Researcher: The target is the flagellar protein FliJ from a Gemmatimonadaceae bacterium: MSRFTFRLQRVLELREEAERARSVELAAAEGQASAARDTRAVIAEARDAGQQTLSNASNAGSTVGALQQMQYVLGALDVRLQVADSTIVTADSLVRRAQDELRVAFQAKHALHTLREKQEEAHRAAAQNADRVLMDEIALTRFHNNADTTPTDPERSTNG

The starting design is an 86-residue minibinder: MSLLRILRKMIRRFIKAVKKFMKKFDKGRKISKEDIEFIIKVLGQFIKLFLLLLDDSGDSSEDREEGKKFLKEMQKVMEKLEKMKR

Backbone model:
């Protein structure tokens, strides 16, 4: 049986490497989005703690200085939450981009995998057909020594 | 319930969230220096406010002792955050 060689094997290997690289990049982007959400959660807890403290301090008659300091902190936390929300939107966009790039790399690899499978099947079928033609030629040679019967068996290449 | 106890309870929720955040950093989570610096600033403001209330309080000896323990806890968390900032 003749050996099958895929002429685009090096290109397939390069596409496999590209797909793996995109997969690593997706995991990194997912990690960044998760980290952005963790940061927002901490800032939100700080804002919630500050708000509850301010509410309780106002009811308990705290000093004006303590209340003013807490108001300043809450303002900074509100601004920072807006920044954190924007960071999450950006990080989620990068995840979607990385997902799409991985999909494209997978499709590029898959196209060559499909082509290789088709060429392997064609090669296998041609090898089987060559074996059948050889066996028919052997039988025909033996038959011509004793009789005059011609088997009809199509050869692989016709007209060309 | 005294204002010191109320403030301690609320800051403890924040500290718990910060400790969870720091545990994820130890597991390799990437965290920006800007986020760490902001958390340090907020915790510093909470420590400053807590000190003001601890000094100004007419609380019992028990409440002042609990306040001092909590202050040490906040300072330990601050030290860890400063190390993460580098």
């Amino acid at each position: 049986m003749s050996r099958f060689t895929f002429r685009l094997q090096r290109v397939l290997e390069l596409r496999e490497e590209a797909e793996r690289a995109r997969s690593v990049e997706l995991a990194a982007a997912e990690g960044q989005a998760s980290a952005a959400r963790d940061t927002r959660a901490v800032i939100a807890e700080a804002r919630d703690a500050g708000q509850q403290t301010l509410s309780n301090a106002s009811n308990a008659g705290s000093t004006v200085g303590a209340l003013q300091q807490m108001q300043y902190v809450l303002g900074a936390l509100d601004v920072r939450l807006q920044v954190a929300d924007s960071t999450i939107v950006t990080a989620d966009s990068l995840v979607r981009r990385a997902q799409d790039e991985l999909r494209v790399a997978f499709q590029a690899k898959h196209a060559l995998h499909t082509l290789r499978e088709k060429q392997e099947e064609a090669h296998r079928a041609a090898a089987q057909n060559a074996d059948r033609v050889l066996m028919d030629e052997i039988a025909l040679t033996r038959f011509h020594n004793n009789a005059d019967t011609t088997p009809t068996d199509p050869e692989r290449s016709t007209n060309g | 319930m005294s204002l010191l106890r109320i403030l301690r309870k609320m800051i403890r929720r924040f500290i718990k969230a910060v400790k969870k955040f720091m545990k994820k950093f130890d597991k390799g989570r990437k965290i920006s220096k800007e986020d760490i610096e902001f958390i340090i600033k907020v915790l510093g403001q909470f420590i400053k406010l807590f000190l003001l209330l601890l000094d100004d309080s007419g609380d019992s000896s028990e409440d002042r002792e609990e306040g001092k323990k909590f202050l040490k806890e906040m300072q330990k968390v601050m030290e860890k955050l400063e190390k993460m900032k580098r």

Where does it sit?

Modeller: Two binder helices and their connecting loop lie along a mostly helical site, roughly target residues 31 to 80. All structures and outcomes here are computed, with nothing measured in a lab. Each step is compared with the template, the best design so far.

Researcher: In the model, do the binder replacements I6Q and L49I together tighten or loosen the complex?

Modeller: They tighten it, and both enter the template. In helix 2, branched I49 rests against target T53 and M70, where leucine met A66. In helix 1, Q6 gives up packing on target N56, while binder R13 gains a salt bridge to target D48. Neither replacement can take the credit alone.

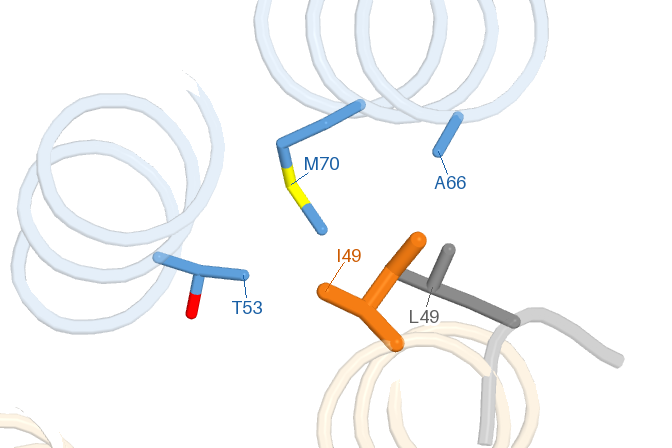
L49I beside target T53, A66 and M70, with the old side chain gray, the new one orange and target residues blue. Throughout, dashed lines are the polar contacts of just the one model drawn; the text goes by what most predictions agree on, which may be fewer bonds.

Researcher: Do F14R and I49L improve or worsen predicted binding?

Modeller: They worsen it greatly, leaving no reliable placement for the binder. F14, in helix 1, lies against target V42, E45 and A46, where arginine may bury a charge. But undoing I49, with its contacts to target T53 and M70, could also contribute.

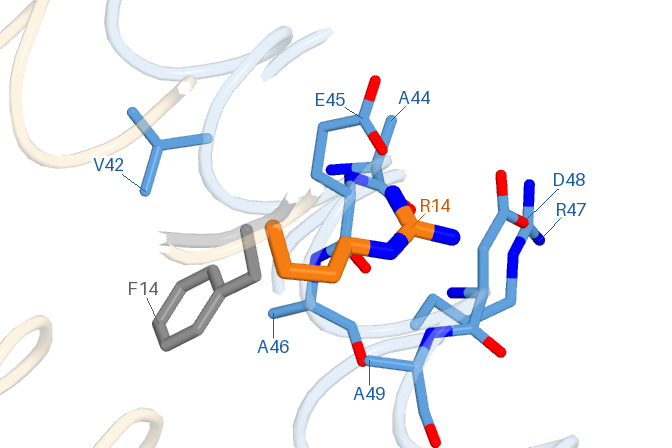
F14R laid onto the earlier pose, near target V42, E45 and A46.

Researcher: Were the binder to carry F46Y, how would it fare?

Modeller: Likely worse than the template. This helix 2 ring keeps its packing on target A46, A49, G50 and M70, and its new hydroxyl hydrogen-bonds to the backbone of A46 and G50. Those contacts don't explain the decline.

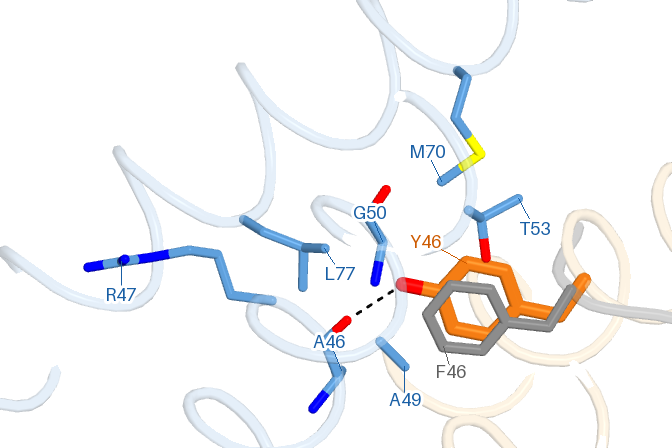
F46Y among target A46, A49, G50 and M70.

Researcher: Is binding predicted to be better with A17G?

Modeller: No, much worse. Alanine's methyl group in helix 1 fits against target V42 and E45, whereas glycine only grazes V42. Binder M10, F14 and F46 also lose some packing. Glycine probably leaves a gap and makes the helix less stable.

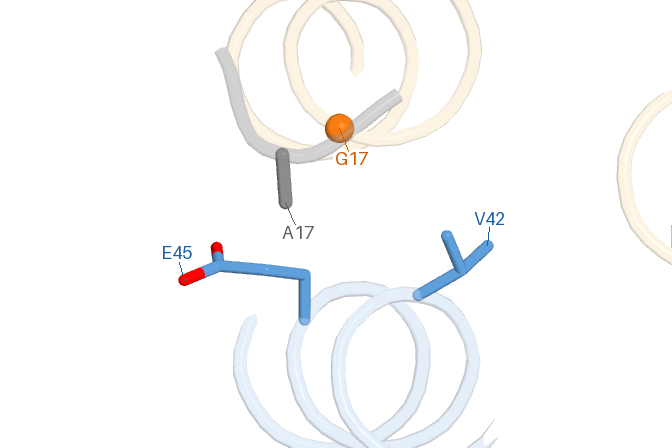
A17G next to target V42 and E45.

Researcher: Do M10D and F46L tighten or loosen the modelled complex?

Modeller: They loosen it sharply. In helix 1, M10 spans target D48, A49 and Q52; aspartate keeps only A49 and adds a hydrogen bond to T53. Binder L46 has no lasting contact with the target. Both replacements remove hydrophobic bulk, and either could be responsible.

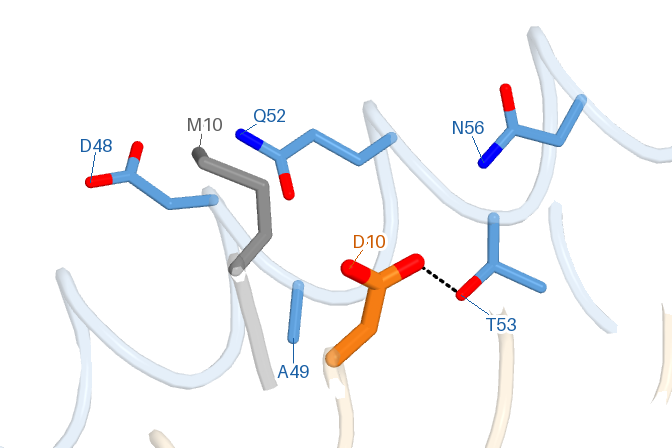
M10D near target D48, A49, Q52 and T53.

Researcher: Does L3F improve or worsen predicted binding?

Modeller: It improves it, so F3 joins the template. Near the start of helix 1, leucine makes a backbone hydrogen bond to target N56, while phenylalanine spreads across T53, N56 and A57. Binder L53 also reaches target A66. The broader packing seems to outweigh losses elsewhere, including the salt bridge to target D48.

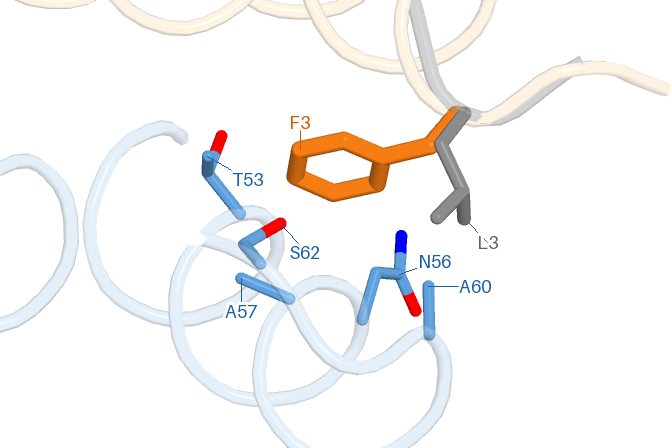
L3F with the old binder laid onto the new pose, near target T53, N56 and A57.

Researcher: How would a binder with D56N fare?

Modeller: Likely far worse than the template. Both side chains, in helix 2, merely brush target T63. Binder Q45 loses its hydrogen bond to target Q69, but the contacts offer no clear reason why removing this charge costs so much.

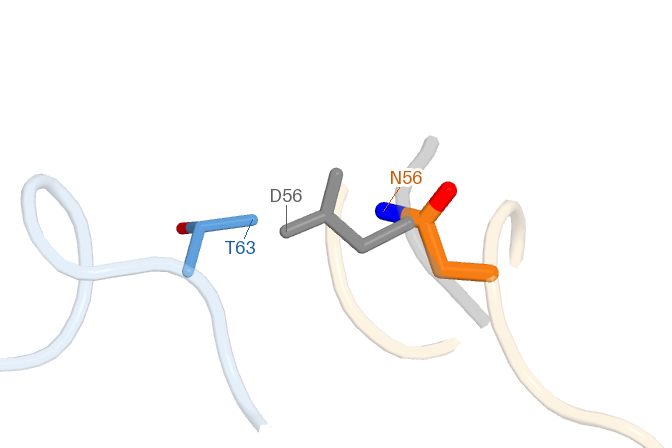
D56N beside target T63.

Researcher: Does the model show better binding with F38I?

Modeller: No, much worse. From helix 2, F38 covers target I43, L77 and R80, while isoleucine reaches only R80. The hydrogen bond from binder Q45 to target Q69 also goes. Being hydrophobic is apparently not enough here without the ring's reach.

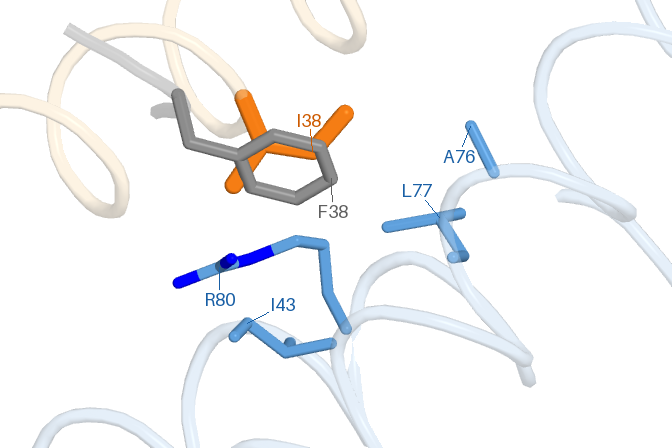
F38I facing target I43, L77 and R80.

Researcher: Does R13H tighten or loosen the computed complex?

Modeller: It loosens it considerably. R13, in helix 1, forms a salt bridge with target E45 and a hydrogen bond with Q52. Histidine, shorter and mostly uncharged, scarcely reaches E45. Binder F3 also trades target T53 for A60, so the cause may go beyond the lost bonds.

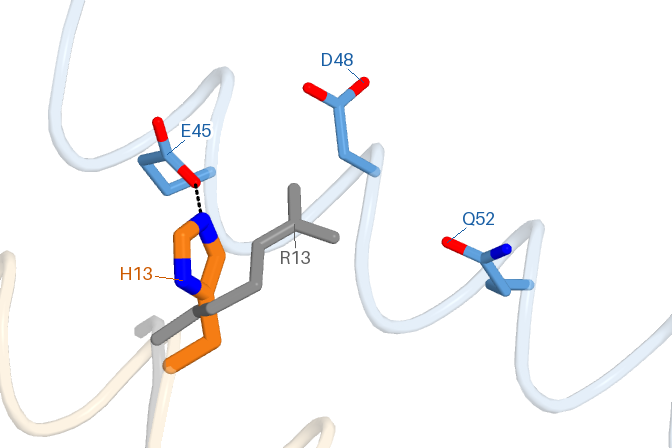
R13H near target E45, D48 and Q52.

Researcher: Do Q6R and V18A improve or worsen predicted binding?

Modeller: They worsen it greatly. Both lie in helix 1. Q6 now hydrogen-bonds to target N56, whereas arginine only leans against it. Binder residue 18 hardly meets target V42 either way, though binder V42 loses contact with target L77. The lost bond or weaker support within the binder could be at fault.

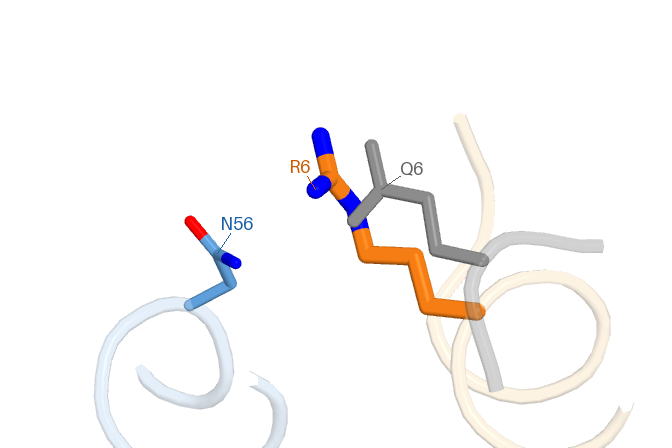
Q6R beside target N56.

Researcher: Were the binder to carry K24S, how would it do?

Modeller: Likely worse than the template. Late in helix 1, lysine lies against target D38 and pairs with its charge. Serine offers only a hydrogen bond, apparently an incomplete substitute.

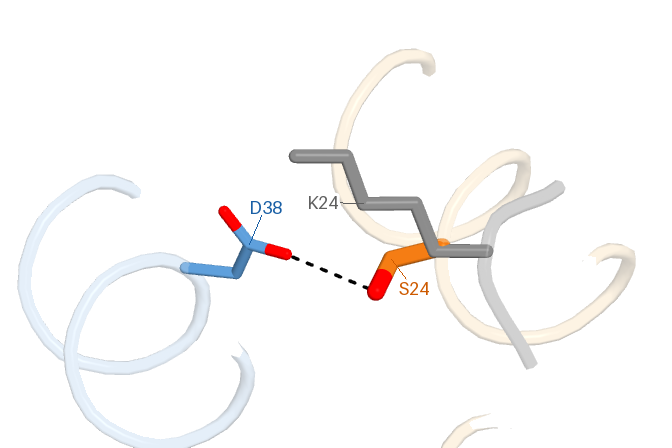
K24S next to target D38.

Researcher: Is predicted binding better with K30P?

Modeller: Yes, and the template takes P30. In the connecting loop, lysine just skims target A35, while proline nestles against G31, Q32 and A35. Binder I31 also gains target A35, and binder F3 gains target S62 and A66. Proline's ring may hold the loop in a shape that suits the site.

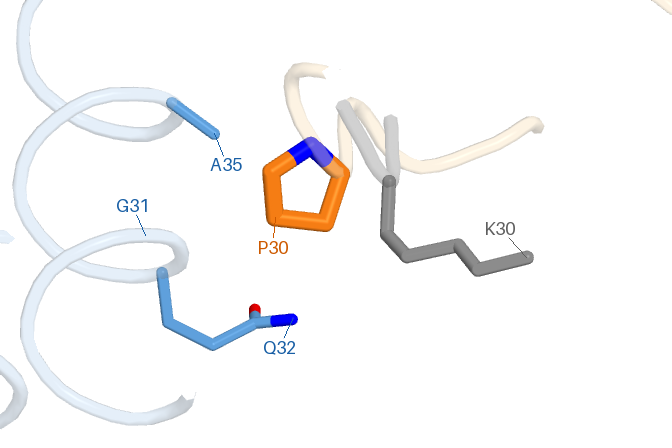
K30P against target G31, Q32 and A35.

Researcher: Do R13E and V42I tighten or loosen the modelled complex?

Modeller: Neither; it is about as tight, and the template stands. Glutamate replaces the salt bridge to target E45 with a like charge, while binder I42 in helix 2 meets target L77 as valine does. The contacts don't explain this tolerance. Isoleucine might compensate, or the salt bridge may matter less than R13H suggests.

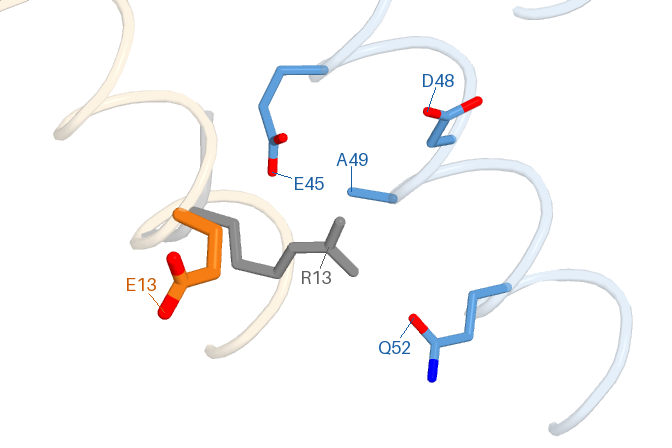
R13E near target E45, A49 and Q52.

Researcher: Does F3M improve or worsen predicted binding?

Modeller: It worsens it. F3 now sits among target T53, A57, S62, A66 and L67. Methionine meets N56 and N59 instead, the binder shifts, and binder M10 leaves target G50 and M70. A flexible chain seems to anchor this end less well.

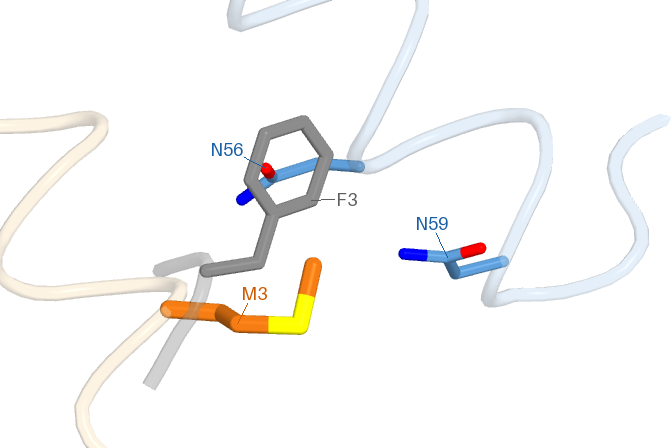
F3M with the old binder laid onto the new pose, near target N56 and N59.

Researcher: How would F46Y fare in the present template?

Modeller: Likely on par, so F46 stays. Tyrosine again hydrogen-bonds to the backbone of target A46 and G50 and keeps M70, but loses V73. Binder F3 also sheds some packing. The hydroxyl brings no net gain in either setting.

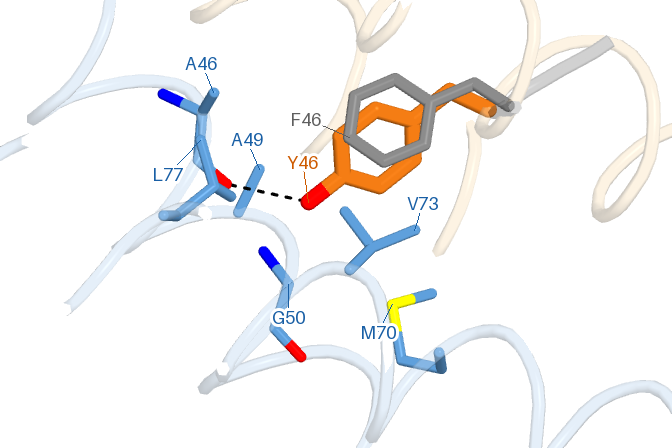
F46Y near target A46, G50, M70 and V73.

Researcher: Does the model show better binding with F3W?

Modeller: No, about the same, and F3 stays. Tryptophan retains target T53, A57, S62 and L67 but misses A66. The pocket seems to accept a larger ring without rewarding it.

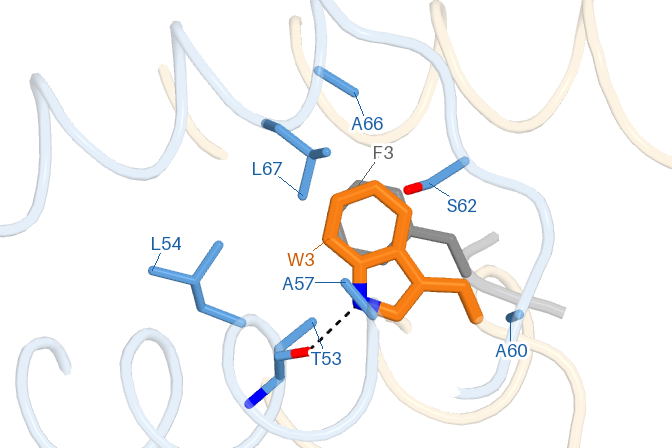
F3W among target T53, A57, S62 and L67.

Researcher: Does F3Y tighten or loosen the predicted complex?

Modeller: It loosens it sharply. Tyrosine leaves the pocket for target N56, the binder shifts, and its M10 loses target G50 and M70. Since tryptophan fits, size alone is an unlikely cause; the hydroxyl may be costly to bury.

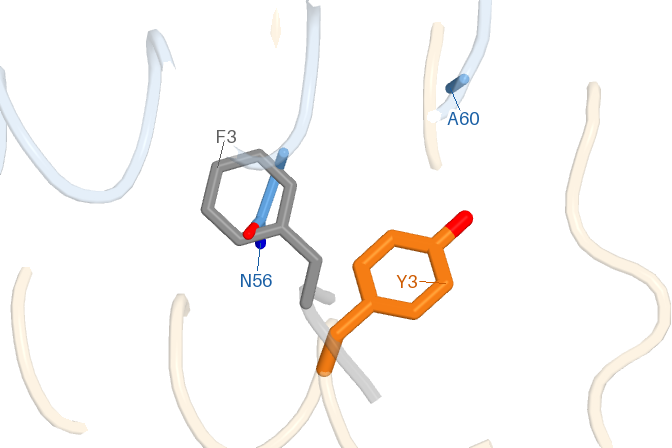
F3Y with the old binder laid onto the new pose, near target N56 and A60.

Researcher: Does M1P improve or worsen predicted binding?

Modeller: Neither; it looks neutral and is not kept. The binder's terminal methionine only grazes target A60, and proline makes no persistent contact, so little seems to depend on this position.

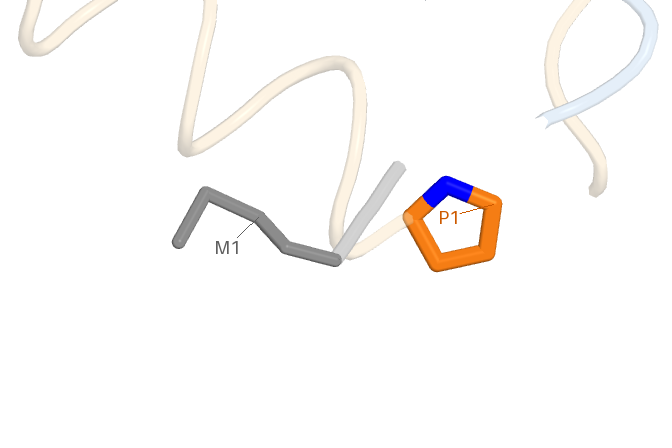
M1P with the old binder laid onto the new pose and no target residue close enough to draw.

Researcher: Which design comes out best?

Modeller: The one with L3F, I6Q, K30P and L49I, predicted to bind far better than the start, with a confidently modelled interface: MSFLRQLRKMIRRFIKAVKKFMKKFDKGRPISKEDIEFIIKVLGQFIKIFLLLLDDSGDSSEDREEGKKFLKEMQKVMEKLEKMKR

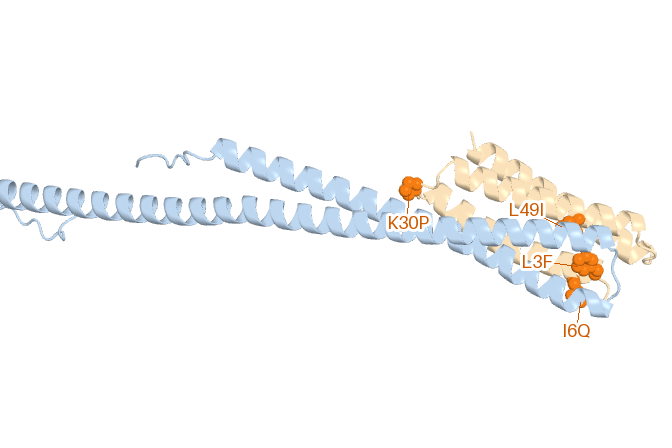
The final complex, target pale blue and binder pale orange, with side chains that differ from the start as orange spheres.

Researcher: What does this target want from a binder?

Modeller: The predictions favor hydrophobic packing along both helices: phenylalanine or tryptophan at binder position 3, phenylalanine at 38, alanine at 17, and proline at 30 in the loop. They also support keeping binder Q6, M10, F14, F46 and I49, though that evidence comes largely from paired replacements.

Among charged residues, they favor binder K24 facing target D38, and binder D56 for reasons that remain unclear. Binder R13 beats histidine, but its charge may not be essential. Binder R29 and D35 form salt bridges with target D38 and R80, though neither is varied here.

The predictions argue against tyrosine or methionine at binder position 3, glycine at 17, isoleucine at 38, and trading close packing or a salt bridge for a lone hydrogen bond.